The target was a viral KTSC domain-containing protein.

Target sequence: MNKQEILNEFRKKQYFAFSFQKADGSVRYALGTNDNEYISKYWNPSKEGGYEEPEDVVRYFDVDANAWRSFRVDRFISMEPY

Starting nanobody, numbered sequentially along its chain: EVQLVESGGGLVQAGDSLRLSCTASGRTSNIQQMAWFRQAPGKEREFVSVIIKLDGSTDYADSVRGRFSISADSAKNTVYLQMNSLKPEDTAVYYCAVSYVYYGDDAYRKELYDHWGQGTQVTVSS

Computed backbone of the complex, before any changes:
């Protein structure tokens, strides 16, 4: 899947499960959220400095880590049941 | 908002050591990565070292591995860069940077950092 297809899948639900391969070859099963009320309780993400986000990464708010994380587009595996 | 202030730069001789500090102030609880970059005259800003908030893990550019050490004092929102066995090629402006996102293996990429300090000059004479 390309980046836009992944983002479209993530936007279908407020909470979304997926899997991706880490650089060491292991698989991370992640739970992300788009829920602004949930995310706002921890902090509002901010992007400053004028740099554009690279096309080869996707950022998401990771519910288990309670933090923004990222993964490489080319290491995305699949959406998972949730 | 976050502000970053570097200190500890100066003029030293090859073989000397120097310790840089970077103190973050403001909304620091959201910081996931703190890093050092450097820029020599006529060159692009390059990655030096990073420390990760989540687990305290560290990484280094190959050119400084074994000579430089990054550490943090989370109570003071401060990160340090201990630079040992300095060489003339280490001469650069050193910048502190922070990201609100954990990027893992991509932490070396300068375009992924959200805030930058003003920089501190390190000059190593032969």
């Amino acid at each position: 899947m390309n980046k836009q297809e992944i983002l479209n899948e993530f936007r279908k639900k407020q909470y979304f499960a997926f899997s991706f391969q880490k650089a060491d070859g292991s698989v991370r099963y992640a739970l992300g959220t788009n829920d602004n009320e949930y995310i706002s309780k921890y902090w509002n993400p901010s992007k400053e400095g004028g740099y554009e986000e690279p096309e080869d990464v996707v950022r998401y708010f990771d519910v288990d880590a309670n933090a923004w994380r990222s993964f490489r587009v080319d290491r995305f595996i699949s959406m998972e049941p949730y | 908002e976050v502000q970053l202030v570097e200190s500890g730069g100066g003029l030293v001789q090859a073989g000397d050591s120097l310790r840089l500090s970077c103190t973050a102030s403001g909304r620091t609880s959201n910081i996931q990565q703190m890093a050092w970059f450097r820029q020599a005259p006529g060159k692009e800003r390059e990655f030096v070292s990073v420390i990760i908030k989540l687990d305290g893990s560290t990484d280094y550019a190959d050119s400084v591995r074994g000579r430089f050490s990054i550490s943090a004092d989370s109570a003071k929102n401060t990160v340090y860069l201990q630079m040992n066995s300095l060489k003339p090629e280490d001469t650069a402006v050193y910048y502190c940077a922070v990201s609100y996102v954990y990027y893992g293996d991509d932490a070396y990429r300068k375009e992924l950092y959200d805030h930058w300090g003003q920089g501190t000059q390190v000059t190593v004479s032969s």

All structures and binding outcomes described here were computed, and none was measured.

The first candidate, R109Y in the binder's CDR3, came out far behind the starting design in the prediction. The arginine had formed a salt bridge with target D56, despite lying near the like charge of target R72. With tyrosine the complex could not be modelled reliably, so a need for that bridge could only be inferred.

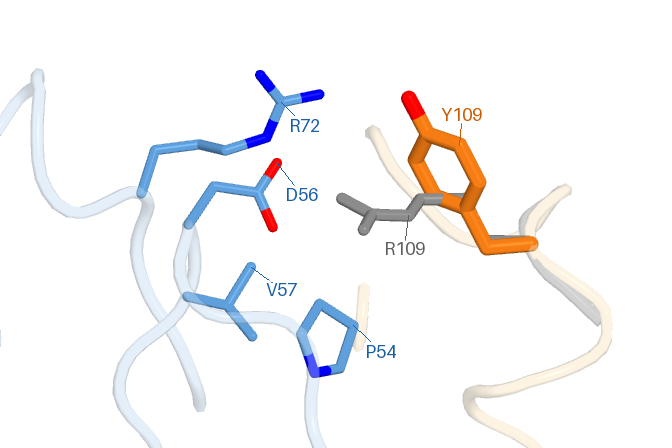
R109Y laid onto the earlier design's pose, with the old side chain gray, the new one orange, and target P54, D56, V57 and R72 blue. Throughout, dashed lines are the polar contacts of just the one model drawn; only those that persist from model to model count as bonds in the text.

Y100F, also in CDR3, left predicted binding essentially unchanged and was not kept. Either ring rested against target W43, suggesting that the tyrosine hydroxyl added little.

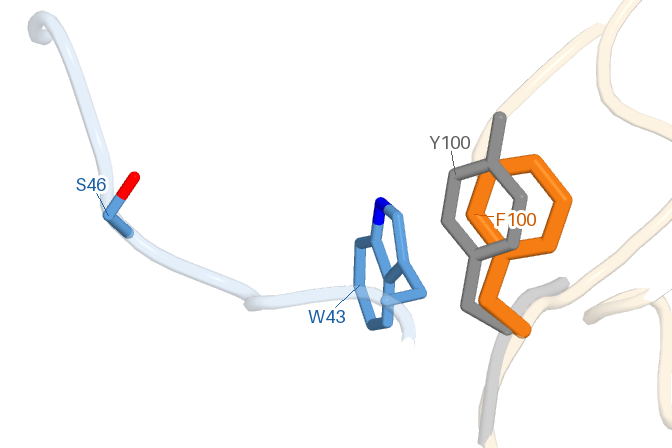
Y100F beside target W43 and S46.

The paired CDR3 swaps G104E/D114S gave a far better predicted binder, which became the current lead. Neither original residue had touched the target consistently. E104 now formed salt bridges with target K22 and R69, and S114 lay against target Y51. Elsewhere, binder R27 met target W43 and binder L54 met target A65, while binder Y102 lost a hydrogen bond to target S70. An acid suited this basic patch, but the credit could not be divided between the swaps.

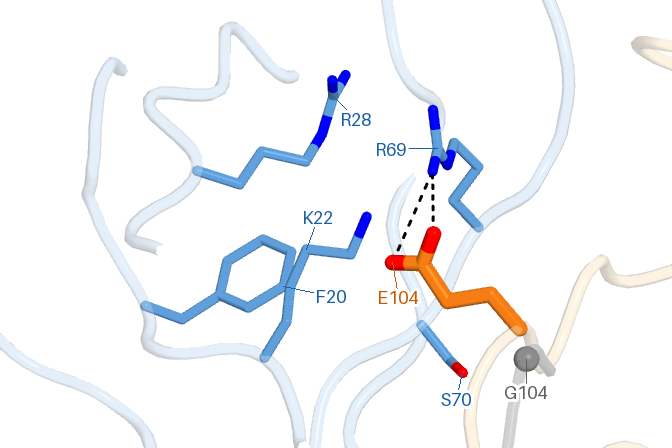
G104E among target F20, K22, R28, R69 and S70.

Y103F fell behind the current lead in the prediction. The phenylalanine kept the tyrosine's contact with target S70 and added one with target Y51, while binder L54 parted from target A65. The missing hydroxyl suggested that a polar group was useful at this CDR3 position.

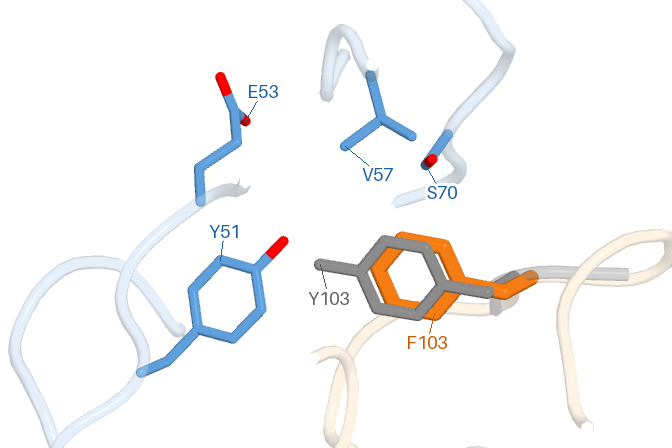
Y103F with target Y51, E53, V57 and S70.

With Y113F, the nanobody was a poorer predicted binder. This CDR3 tyrosine had only grazed target Y51, and the phenylalanine made no lasting contact. So small a change at the interface did not readily explain the result.

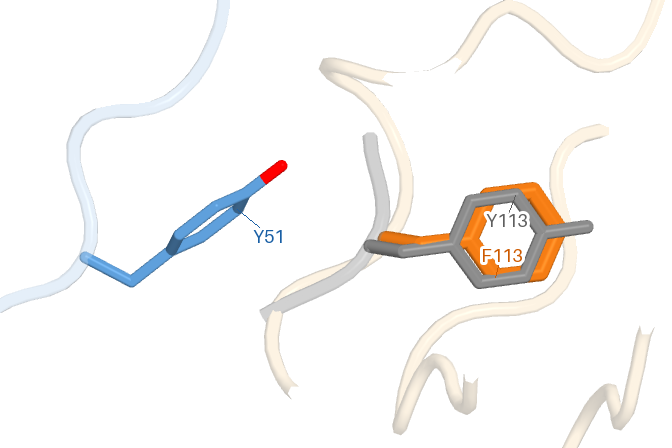
Y113F near target Y51.

R109Y, now made on the current lead, again finished far behind in the prediction. The arginine that paired with target D56 was gone, and once more no dependable complex emerged. The contacts gained since the start evidently could not compensate.

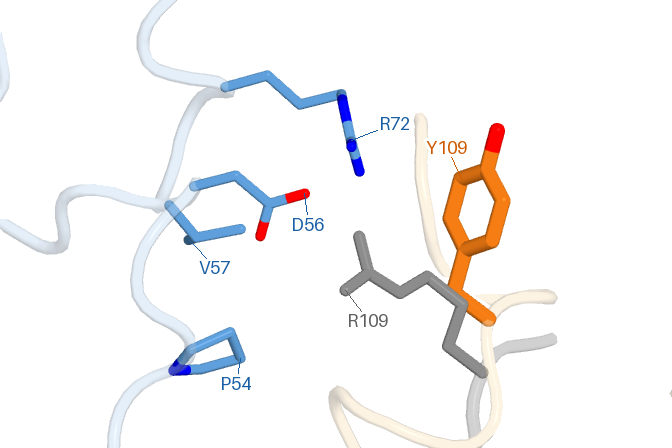
R109Y with target P54, D56, V57 and R72.

Y102D came out ahead in the prediction and was carried forward. Both residues hydrogen-bonded through their backbone to the backbone of target W68 and S70, along a target strand. The ring's contact with target R69 disappeared, and binder E104 gained a salt bridge with target R28. The ring thus seemed dispensable, and a small acid may have suited the basic surroundings.

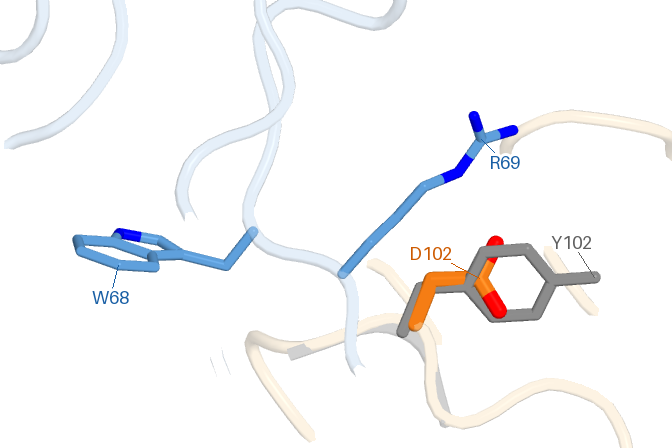
Y102D alongside target W68 and R69.

The prediction for V101T was about level with the current lead, so valine stayed. Threonine has nearly the same branched shape and nestled against the same target residues, R59, W68 and R69. Shape appeared to matter more than polarity at this CDR3 position.

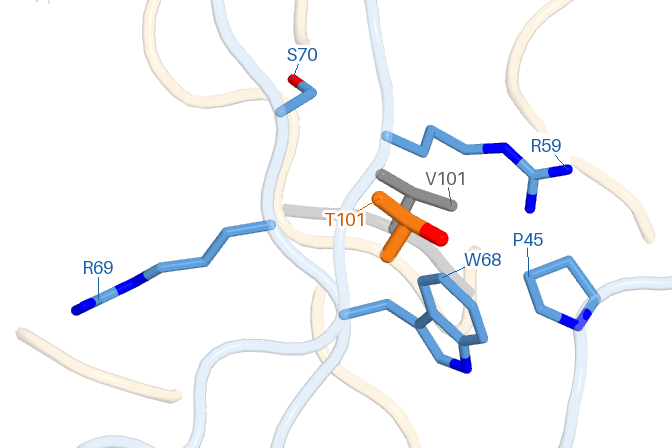
V101T among target P45, R59, W68, R69 and S70.

Y103N produced a better predicted binder and took over as the current lead. In the preceding design, the tyrosine had hydrogen-bonded to target Y51 and leaned on target S70, whereas the asparagine hydrogen-bonded to S70 directly. Binder V101 also reached target S70, and binder D105 gained a salt bridge with target R75. Taken with Y103F, this pointed to hydrogen bonding being more useful here than aromatic bulk.

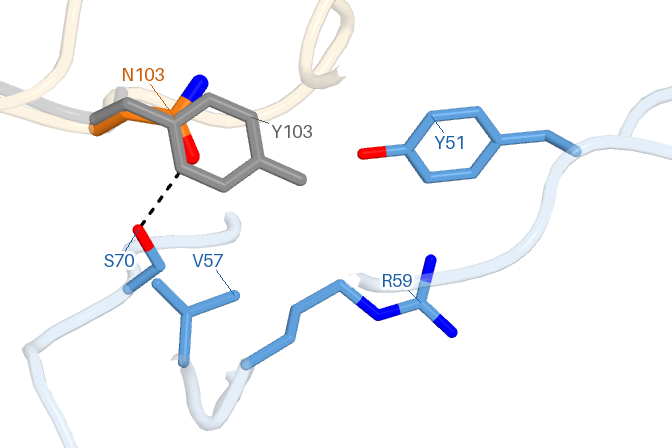
Y103N with target Y51, V57, R59 and S70.

In the prediction, the CDR3 swap D105L trailed the current lead. The aspartate had sat against target A23, hydrogen-bonded to its backbone and paired with target R75. Leucine could form neither polar bond and merely brushed A23, which probably accounted for the decline. Binder N30 gained contact with target Y42, but binder E1 and R27 lost their hold on the target loop bearing N44 and S46.

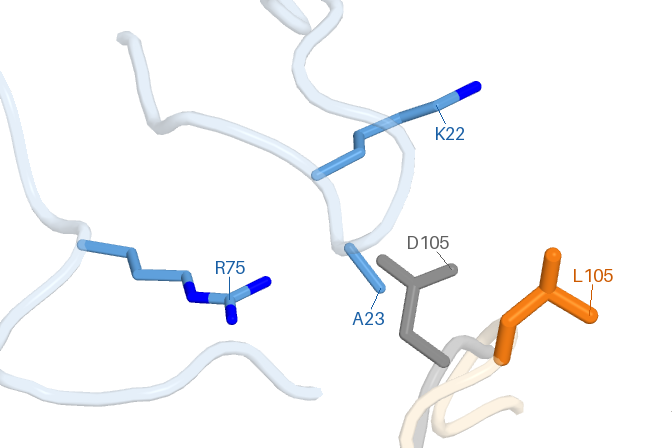
D105L beside target K22, A23 and R75.

Y100K/D102E was a poorer predicted binder. The tyrosine had only skimmed target W43 and W68, whereas K100 lay against W43 and formed a salt bridge with target E48. E102 kept the backbone pairing and added a salt bridge with target R69, and binder Q32 reached target A67. However, binder E1 and R27 again let go of the target's N44–S46 loop. The new charge pairs brought no net benefit, and neither swap could be blamed individually.

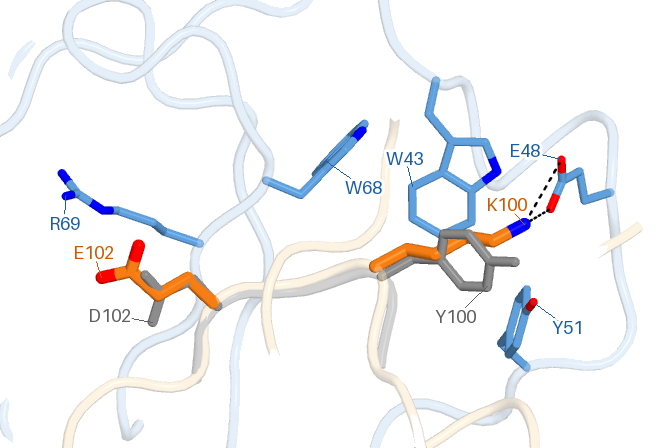
Y100K/D102E with target W43, E48, Y51, W68 and R69.

E104D/L112A also came out behind in the prediction. The shorter acid bridged to target K22 and R28 instead of R28 and R69. Alanine gave up the CDR3 leucine's contact with target P54, and its backbone hydrogen-bonded to target Y51. Binder E1, R27 and N30 lost hydrogen bonds to the target's N44–S46 loop. Either shortened side chain could have been responsible.

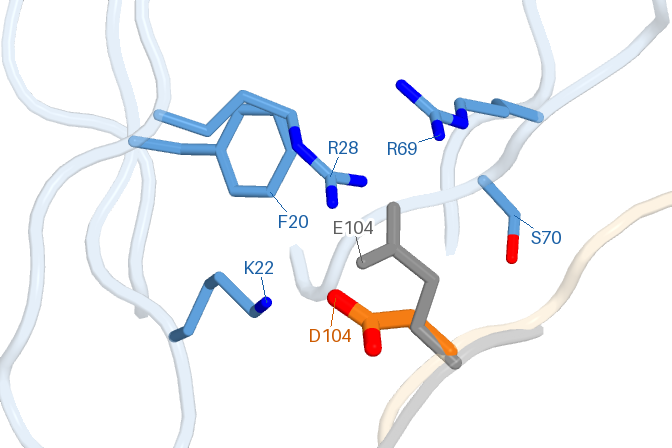
E104D among target F20, K22, R28, R69 and S70.

L112Y yielded a poorer predicted binder, although the ring kept contact with target P54 and extended to target V57. Binder D102 gained a salt bridge with target R69, and binder D105 hydrogen-bonded to the backbone of target D24, close to that residue's like charge. Binder E1, R27 and N30 lost hydrogen bonds to the target's N44–S46 loop, so the larger side chain may have shifted how the nanobody sat.

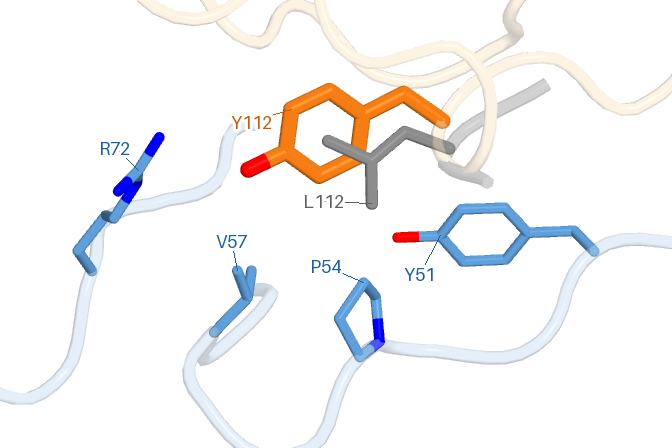
L112Y with target Y51, P54, V57 and R72.

The prediction placed L112K far behind the current lead. Lysine left target P54 and hydrogen-bonded to target S70. Binder D102 gained a salt bridge with target R69, but binder V101 lost touch with target S70, and binder E1 with target S46. A charged side chain seemed a poor substitute for leucine against the nonpolar proline ring.

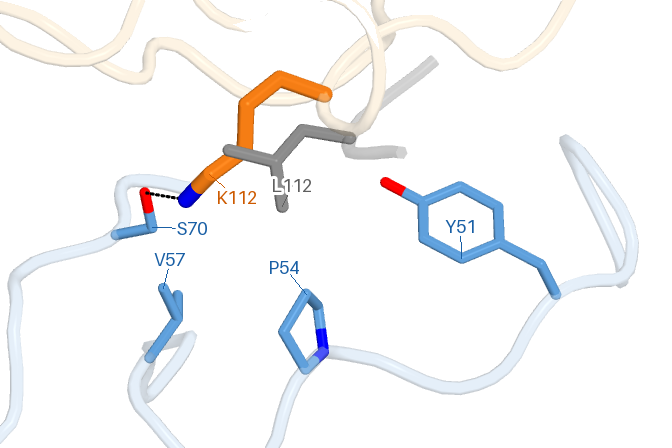
L112K with target Y51, P54, V57 and S70.

E104D/R109K made for a poorer predicted binder. D104 retained the salt bridge with target R28 but not that with target R69. K109, like arginine, paired with target D56 and lay near target R72. The acid's shorter reach was a plausible cause, though E104D was never tried alone and the lysine may have contributed.

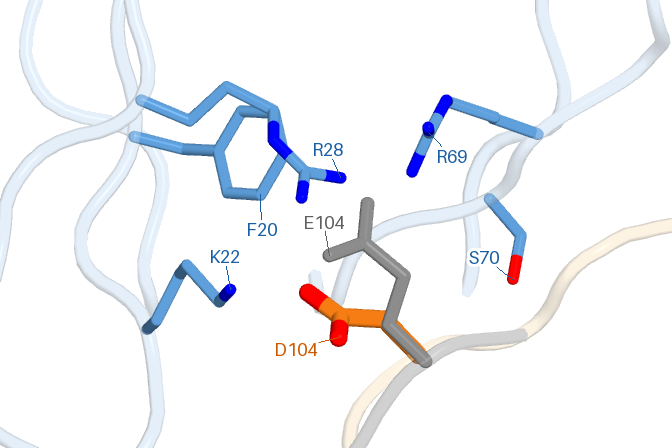
E104D with target F20, K22, R28, R69 and S70.

N103Y/S114D, which restored the starting residues at both positions, came out behind in the prediction. The tyrosine rested on target S70 without the asparagine's hydrogen bond, and the aspartate scarcely reached target Y51, against which the serine had sat. Binder E1 and R27 also lost their contacts with the target's N44–S46 loop. This agreed with the earlier preference for N103 but left the share of S114 unresolved.

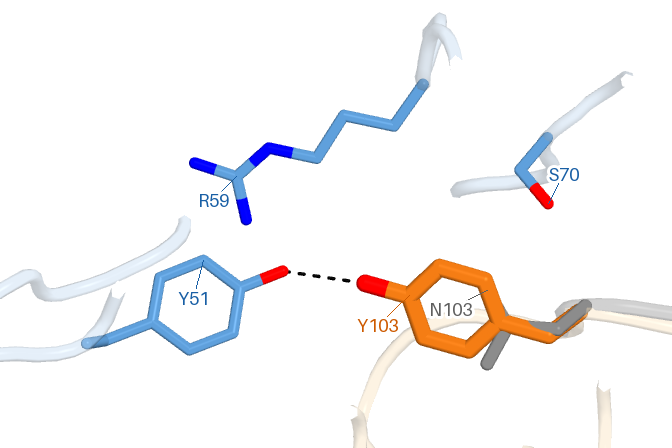
N103Y beside target Y51, R59 and S70.

The best design overall was therefore Y102D/Y103N/G104E/D114S, a far better predicted binder than the starting nanobody, with a confidently modelled interface.

Final sequence: EVQLVESGGGLVQAGDSLRLSCTASGRTSNIQQMAWFRQAPGKEREFVSVIIKLDGSTDYADSVRGRFSISADSAKNTVYLQMNSLKPEDTAVYYCAVSYVDNEDDAYRKELYSHWGQGTQVTVSS

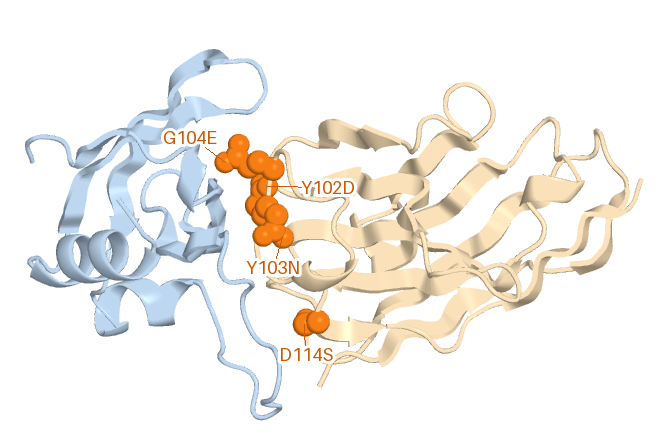
The final complex, with the target pale blue, the binder pale orange and the side chains that differ from the start as orange spheres.

The predictions favored a CDR3 that paired its backbone with target W68 and S70 and presented acids to the surrounding basic residues. On the binder, this meant aspartate at 102, glutamate at 104 for target R28 and R69, aspartate at 105 for target A23 and R75, and the unvaried D106 for target R72. They also favored a small branched residue at 101, a compact hydrogen-bonding residue at 103 and arginine at 109 opposite target D56. Leucine at 112 suited target P54, and serine at 114 sat against target Y51, although its benefit was never isolated. Either tyrosine or phenylalanine served at 100.

The predictions went most strongly against tyrosine at binder position 109 and lysine at 112. They also disfavored tyrosine at 112, leucine at 105, phenylalanine at 103 or 113, and both combinations that shortened E104. Several poorer candidates gained contacts locally while binder E1, R27 or N30 lost theirs with the target's N44–S46 loop, so the predictions appeared to favor keeping that edge of the interface intact.